# Mutating a minibinder against a bacteriocin immunity protein

The binder covers a largely helical surface of a Lactobacillus bacteriocin immunity protein, where leucine and tyrosine side chains lie among charged residues and flanking loops. All structures and outcomes here are computed by a structural model, so they are plausible but untested by experiment.

Target sequence: MDLSKEDIKQIANEVYRLQVKNDSSNGSIYCDEWVKLRKEISEWILTNLNRTKYSYSSVEMQIYGAIKFVTGCKGLRDMTNEQAKGARWIFEQMKTGFEKNRS

Starting binder, 94 residues: NPPVSLDEAIDRFEAEALKKAKDPAEVAAMVAKVREAFAAGKDQALVRGETAEVIGVPNPDGTVEFILRLDDDPDNPVRLTMEINPKTGEVRQQ

Folding the sequences together gives this model.
């Protein structure tokens, strides 16, 4: 519990409806690791897109589809911190598999 | 239908993005940075704001995509995909 809640007026405006009755902070209103991971996914796709035949959206959908499948989250919005660990794990496996299949 | 310029594609994307924006001024500023990046000759643009990110990217299949992903609704990004003629920017501006 640190700067995130004092610095989160923008975040609070976005999720005031989503605030659970008394969020004791499962760390913050958001799962910050999940937001960070999504940024990493976007950057990885942009870096590697030209090594594929797929569109950005197609690659993105495949990655998020695998994440939803592995973690069981109902939607990306509902990702918990524990599920975000699984999401990061599967993303790392997908990157590893991508590199192993290049010739 | 007739081809459109990259600037018109960005205008169309911005119109759709502003309909979903929680902070329209932030989104407009991010879209302006994407436009500026492409005007400067960049191949792609990723602009991160406080609440969202905007991406502009030419795909290997000859389309270009513009995407707004909101942090509080990541399941429902705004996307616009346009087919670009590789030679359109030179002589055949219609």
């Amino acid at each position: 519990m640190d700067l995130s809640k004092e610095d989160i007026k923008q975040i609070a405006n976005e999720v005031y409806r989503l605030q659970v009755k008394n969020d004791s902070s499962n760390g913050s209103i958001y799962c910050d690791e999940w937001v960070k991971l999504r940024k990493e996914i976007s950057e990885w796709i942009l870096t590697n897109l030209n090594r594929t035949k797929y569109s950005y959206s197609s690659v993105e959908m495949q990655i998020y589809g695998a994440i939803k499948f592995v973690t069981g989250c109902k939607g990306l919005r509902d990702m918990t911190n524990e599920q975000a660990k699984g999401a990061r794990w599967i993303f790392e496996q997908m990157k590893t598999g991508f590199e192993k299949n290049r010739s | 239908n007739p081809p459109v310029s990259l600037d018109e594609a960005i205008d169309r994307f911005e119109a759709e993005a502003l309909k979903k924006a929680k902070d329209p001024a932030e989104v407009a500023a991010m879209v302006a940075k994407v436009r500026e990046a492409f005007a400067a000759g960049k191949d792609q643009a990723l602009v991160r704001g406080e609440t969202a990110e905007v991406i502009g990217v030419p795909n290997p299949d000859g389309t270009v995509e513009f995407i707004l992903r909101l942090d509080d609704d990541p399941d429902n990004p705004v996307r616009l995909t346009m087919e670009i003629n590789p030679k359109t920017g030179e002589v055949r501006q219609q």

Each round mutates the working design, the best so far, and mutations carry forward only when they improve it.

## Glu50 to Pro

Binder Glu50 sits in a loop without lasting target contact. Does proline here hurt binding?

No, predicted binding is essentially unchanged. Proline forms no lasting contact either, so there is probably little to gain or lose.

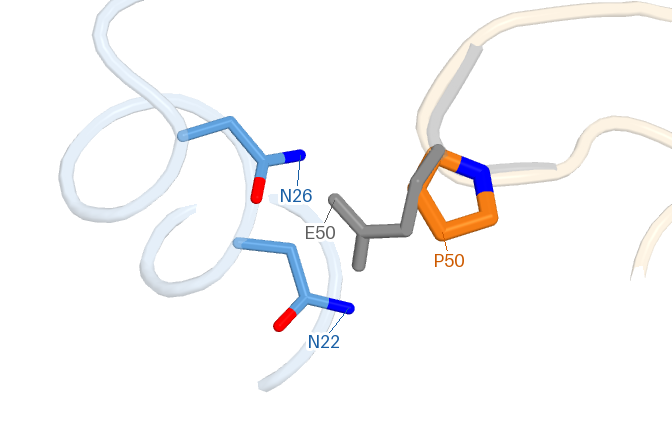
Glu50 to Pro, with the old side chain gray, the new one orange, and target Asn22 and Asn26 blue. In every panel, a dashed line is a polar contact in that particular model; some don't hold up in repeat predictions, and the text doesn't count them.

## Asn59 to Phe and Asp71 to Leu

On binder strand 2, Asn59 touches target Ser55 and hydrogen-bonds to the Tyr56 backbone, while loop residue Asp71 forms a salt bridge with target Arg38. Do phenylalanine and leucine, respectively, impair binding?

Yes, predicted binding is severely impaired, and no reliable placement emerges. Neither hydrophobic side chain can reproduce those polar bonds, though either mutation could be responsible.

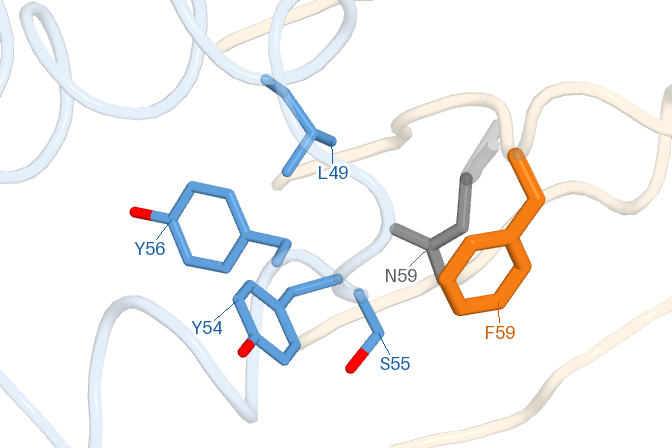
Asn59 to Phe, overlaid on the earlier pose, with target Leu49, Tyr54, Ser55 and Tyr56.

## Ile55 to Val and Asp72 to Tyr

Ile55, on binder strand 2, rests against target Leu46 and Tyr56. Loop residue Asp72 touches target Tyr30, and its backbone bonds to Arg77. Is binding lower or higher after both mutations?

Much lower, the model predicts. The binder shifts, Val55 retains only target Tyr56, and Tyr72 meets target Arg38. Lost packing or added loop bulk may be to blame.

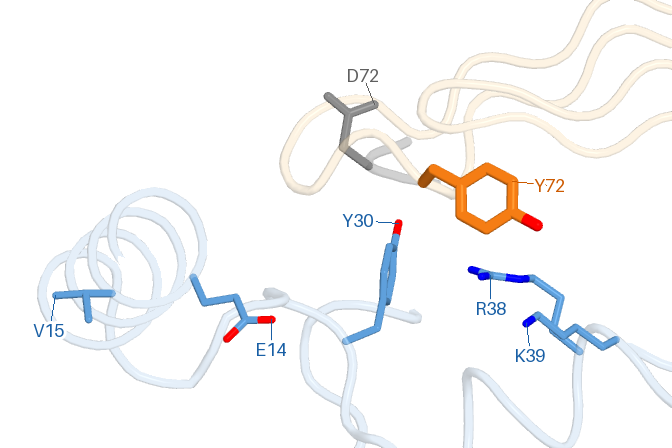
Asp72 to Tyr, with target Tyr30, Arg38 and Lys39.

## Met82 to Phe

Met82, on binder strand 4, has no persistent target partner. How would phenylalanine change engagement?

It strengthens predicted engagement and joins the working design. Phe82 has no persistent partner either, so the contacts do not explain the gain.

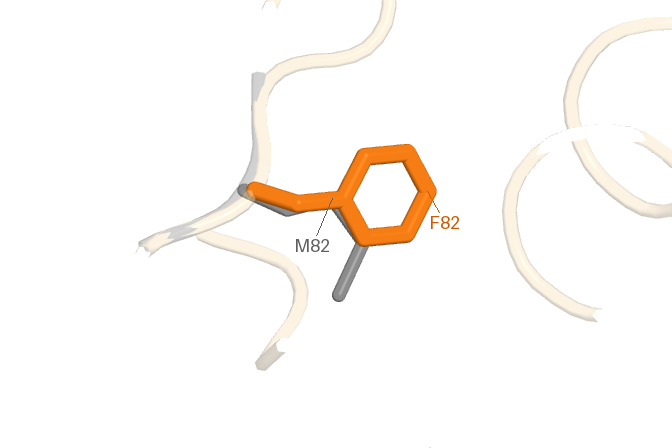
Met82 to Phe, with no target residue close enough to draw.

## Gln44 to Asp and Glu65 to Gln

Binder Gln44, on strand 1, hydrogen-bonds to the backbone of target Leu46, and Glu65, on strand 3, to that of target Tyr56 and Ser57. True or false: this double mutant binds less tightly than the working design.

True, it is predicted to bind far less tightly, with no dependable pose. Shortening one side chain and neutralizing the other may disturb these backbone anchors.

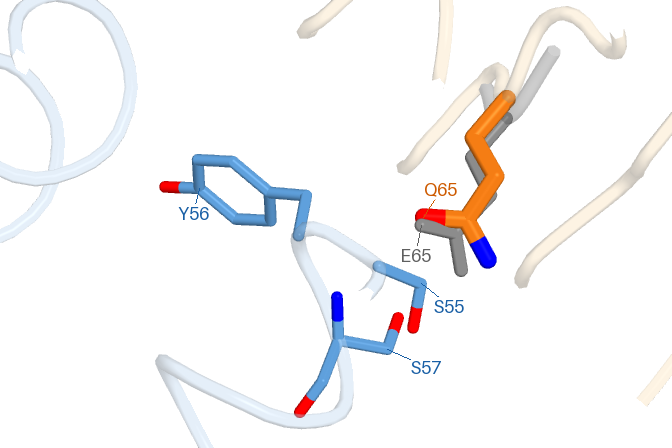
Glu65 to Gln, overlaid on the earlier pose, with target Ser55, Tyr56 and Ser57.

## Pro58 to Lys

Pro58, on binder strand 2, only grazes target Leu49. Does lysine hurt binding?

No, it helps in the model and is kept. Lys58 holds no target residue, but the binder shifts and its Pro60 gains target Tyr54. Removing a rigid proline may let the strand settle better.

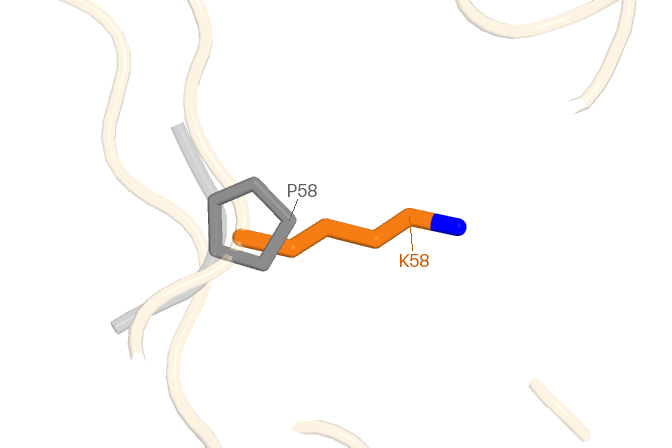
Pro58 to Lys, with no target residue near enough to show.

## Leu46 to Val and Arg48 to Leu

On strand 1, binder Leu46 lies against target Ser42, Glu43 and Leu46. Binder Arg48 touches target Lys39, close to the likewise positive Arg38. Do valine and leucine impair binding?

Yes, modelled binding is greatly impaired. Val46 contacts target Val15, Tyr16 and Leu46, while Leu48 contacts target Leu18 and Lys39. Valine may cover the helix less well, but its effect is not isolated.

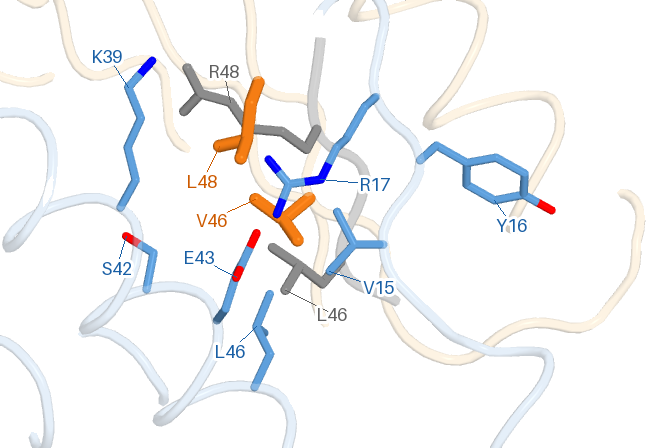
Leu46 to Val and Arg48 to Leu, with target Val15, Tyr16, Lys39 and Leu46.

## Arg69 to Ser

Arg69, on binder strand 3, forms a salt bridge with target Glu60 and leans on Tyr64. Is binding lower or higher with serine?

Lower, by prediction. Ser69 loses both partners and the pose moves, probably because serine lacks arginine's reach and charge.

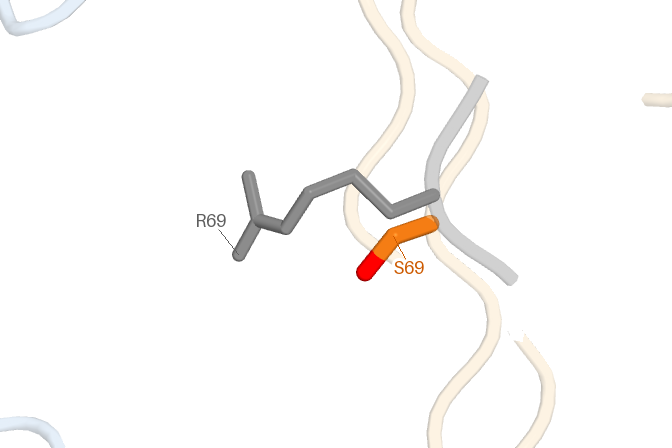
Arg69 to Ser, with no target residue within drawing range.

## Ile55 to Leu

Binder Ile55 nestles against target Leu46 and Tyr56. How would leucine change engagement?

It leaves predicted engagement about the same. Leucine keeps both partners, suggesting that a similarly sized hydrophobic side chain suffices.

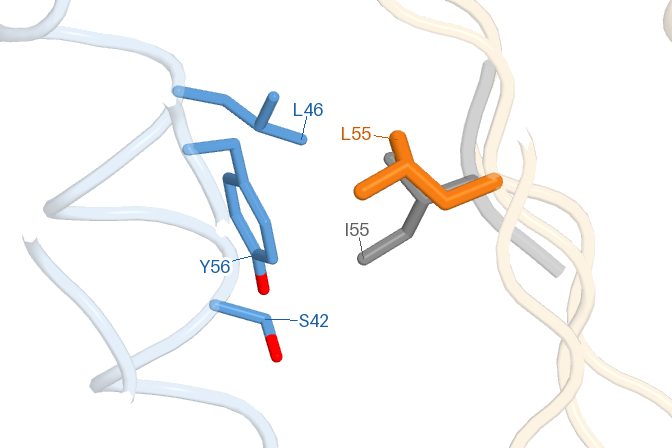
Ile55 to Leu, with target Ser42, Leu46 and Tyr56.

## Arg48 to Thr

Binder Arg48 lies against target Lys39 despite their like charges. True or false: the threonine variant binds less tightly than the working design.

False; computed binding is roughly equal. The pose shifts, but Thr48 still touches target Lys39, so the positive charge seems dispensable here.

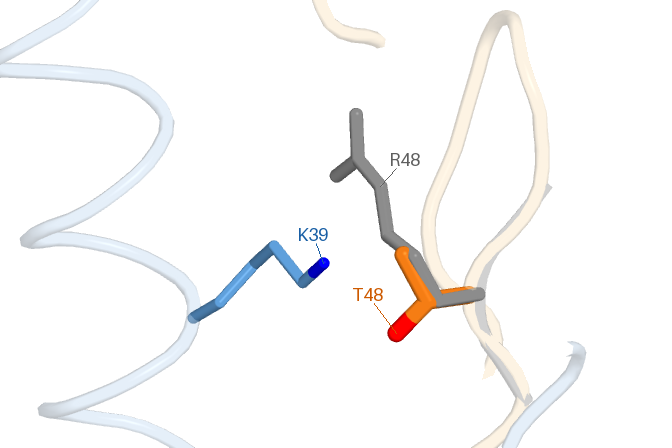
Arg48 to Thr, with target Lys39.

## Lys42 to Ile

Lys42, in a binder loop, touches target Ile8. Does isoleucine hurt binding?

Yes, it badly hurts predicted binding. Ile42 meets target Val20 in a different pose, so the new hydrophobic group may encourage a poorer arrangement.

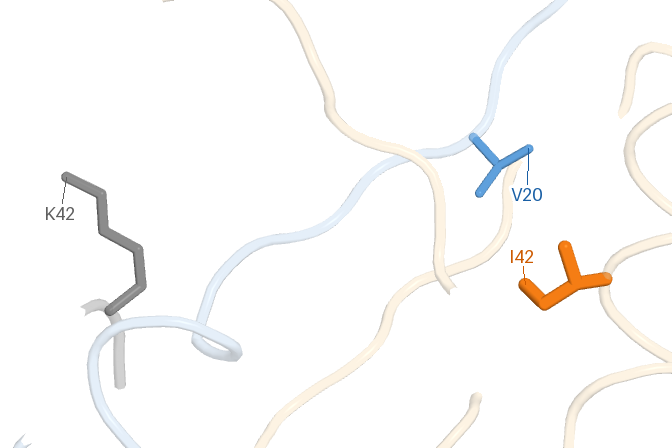
Lys42 to Ile, with target Val20.

## Asp71 to Asn and Pro74 to Ala

Within one binder loop, Asp71 pairs with target Arg38, and Pro74 rests on target Leu76 and Arg77. Do asparagine and alanine impair binding?

No, they improve predicted binding, and both carry forward. Asn71 only brushes the target, whose Arg38 now pairs with binder Glu53. Ala74 fits against target Tyr30 and Arg38, its backbone hydrogen-bonding to Tyr30. The loop may sit better, though neither mutation can be credited alone.

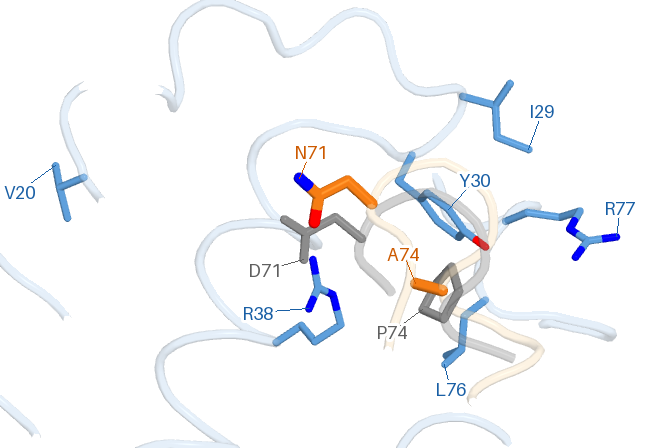
Asp71 to Asn and Pro74 to Ala, with target Tyr30, Arg38, Leu76 and Arg77.

## Pro60 to Tyr

Binder loop residue Pro60 tucks against target Leu49, Thr52, Lys53 and Tyr54. Is binding lower or higher with tyrosine?

Far lower in the model. Tyr60 retains only target Thr52 and Lys53, and the binder shifts, losing Gln44's bond to target Leu46. The ring is probably too bulky for this niche.

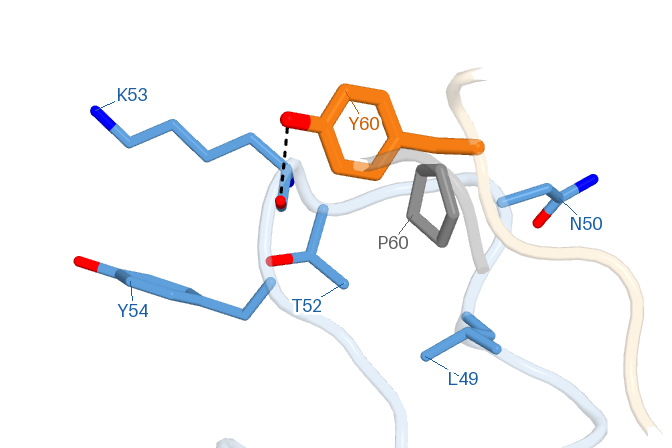
Pro60 to Tyr, with target Leu49, Thr52, Lys53 and Tyr54.

## Glu50 to Arg

Binder Glu50 still lacks a stable target contact. How would reversing its charge with arginine change engagement?

Modelled engagement stays essentially level. Arg50 also finds no stable partner, which likely explains why charge matters little.

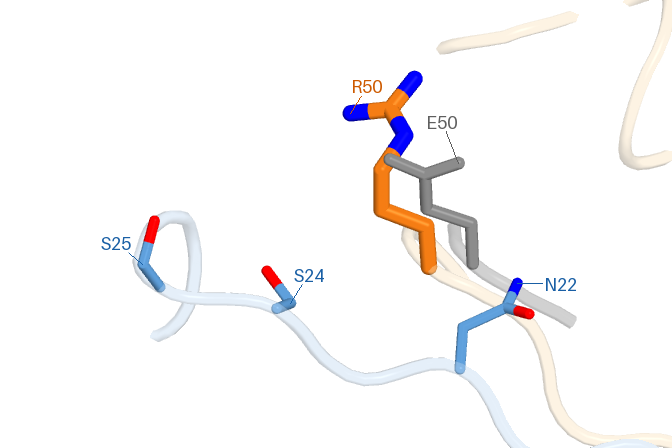
Glu50 to Arg, with target Asn22, Ser24 and Ser25.

## Glu50 to Pro in the updated design

The working design has changed since proline first replaced its unengaged Glu50. True or false: the proline variant now binds less tightly.

False; expected binding is roughly equal, presumably because Pro50 again forms no lasting contact.

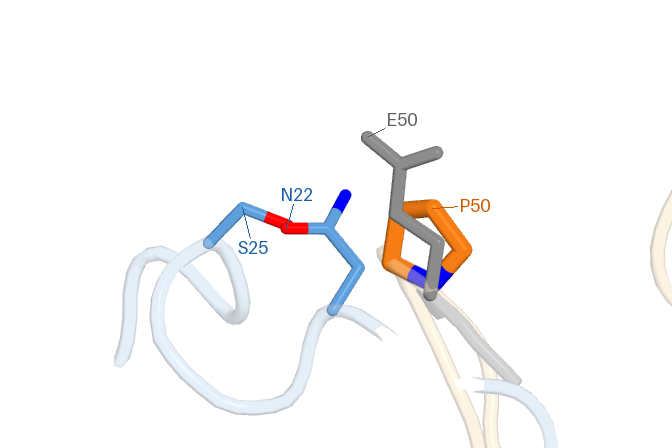
Glu50 to Pro, with target Asn22 and Ser25.

## Asp73 to Gln

Binder loop residue Asp73 forms a salt bridge with target Arg77. Does glutamine hurt binding?

No, predicted binding hardly changes. Gln73 merely skims target Tyr30, but binder Asp75 also pairs with Arg77 and may make the lost bridge redundant.

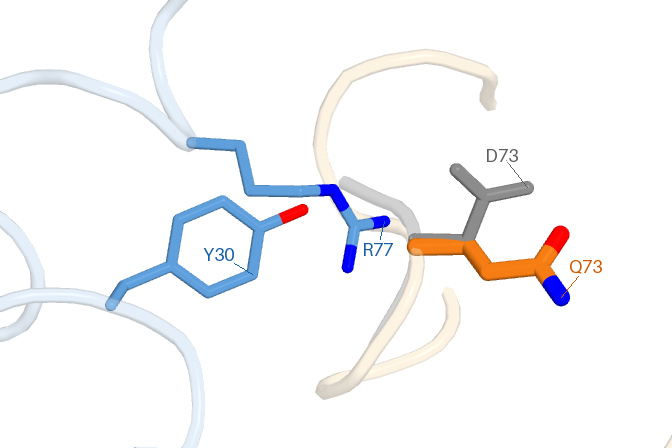
Asp73 to Gln, with target Tyr30 and Arg77.

## Asp75 to Leu

In the same binder loop, Asp75 hydrogen-bonds to target Tyr30 and pairs with Arg77. Does leucine impair binding?

Yes, computed binding falls sharply. Leu75 lies against target Gly75 and Leu76 instead, and this packing apparently cannot replace the polar bonds.

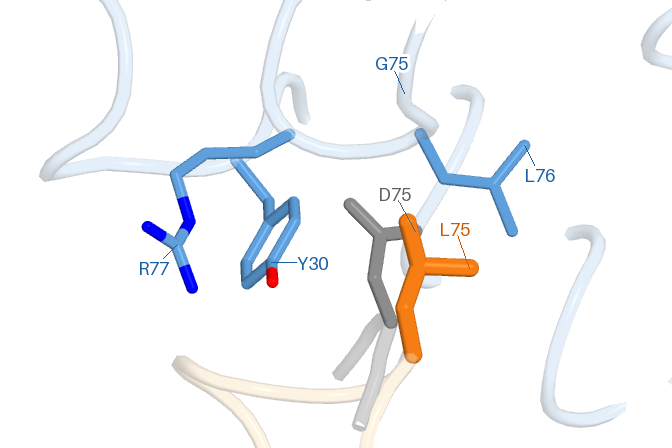
Asp75 to Leu, with target Tyr30, Gly75, Leu76 and Arg77.

## Glu65 to Gln

Binder Glu65 hydrogen-bonds to the target backbone at Tyr56 and Ser57, and to the serine side chain. Is binding lower or higher with glutamine alone?

Much lower, by prediction. Gln65 keeps those bonds, yet the pose shifts and binder Ala74 loses target Tyr30 and Arg38. A charged carboxylate may anchor more firmly than an amide, though the local contacts do not explain the drop.

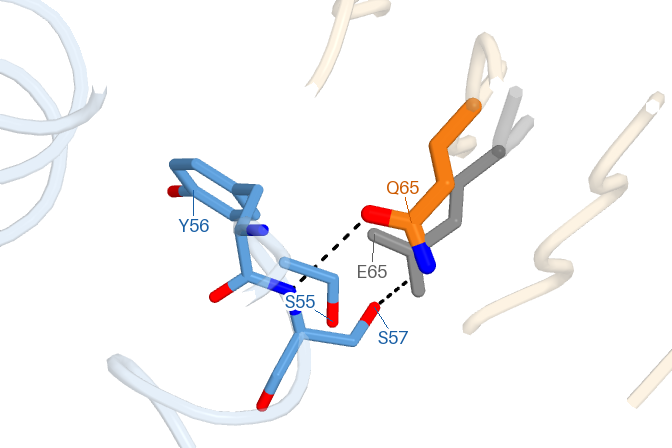
Glu65 to Gln, with target Ser55, Tyr56 and Ser57.

## Pro60 to Asn and Asp72 to Ser

Binder Pro60 contacts target Leu49 and Thr52 through Tyr54, while Asp72 grazes target Gly27, Ser28 and Tyr30. How would asparagine and serine change engagement?

They leave predicted engagement about unchanged. Asn60 hydrogen-bonds to the target backbone at Leu49, Asn50 and Thr52, perhaps offsetting lost packing. Ser72 lightly brushes target Ile29 and Tyr30.

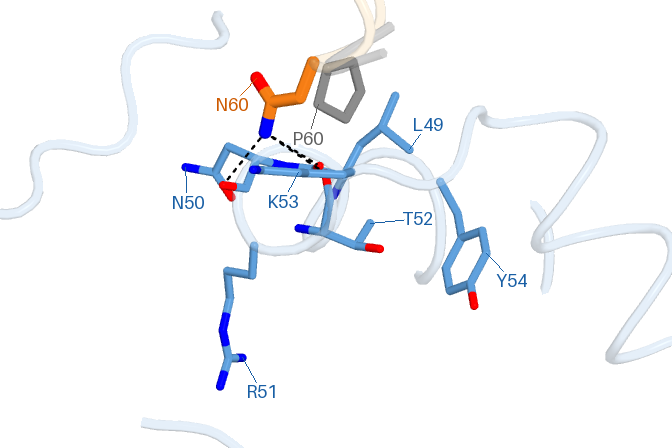
Pro60 to Asn, with target Leu49 through Tyr54.

## What this target wants from a binder

The best design combines Met82 to Phe, Pro58 to Lys, Asp71 to Asn and Pro74 to Ala. Its interface is confidently modelled, and its predicted binding is far better than the starting design's.

Final sequence: NPPVSLDEAIDRFEAEALKKAKDPAEVAAMVAKVREAFAAGKDQALVRGETAEVIGVKNPDGTVEFILRLNDDADNPVRLTFEINPKTGEVRQQ

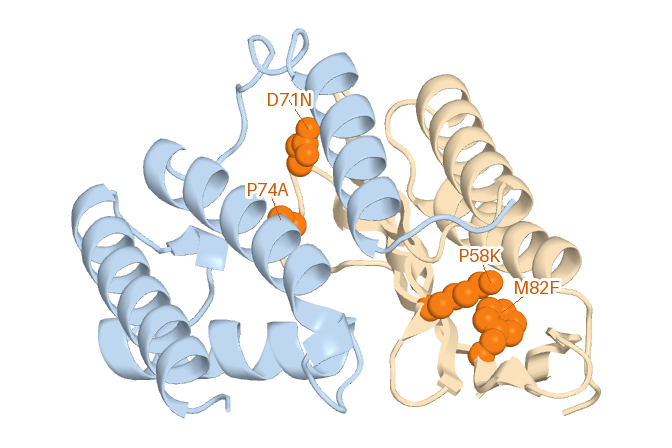
The final complex, with the target pale blue, the binder pale orange and the mutated side chains as orange spheres.

The predictions favor a hydrophobic center, with binder Leu46, Ile55, Val57 and Ile67 covering target Leu46 and Tyr56. Leucine serves about as well at position 55. Around this center they favor charged anchors: binder Glu65 at target Tyr56 and Ser57, Arg69 at target Glu60, and Asp75 at target Tyr30 and Arg77. The backbone-binding amides of binder Gln44 and Asn59 seem worth keeping, although each is changed only alongside another mutation.

Elsewhere on the binder, the predictions favor a compact residue at 60, lysine over proline at 58, phenylalanine at 82, and Asn71 together with Ala74. Position 50 tolerates varied chemistry, and 73 accepts glutamine. The changes to avoid, by these predictions, are neutralizing the charged anchors, placing a bulky ring at 60, and replacing Lys42 with a hydrophobic residue such as isoleucine.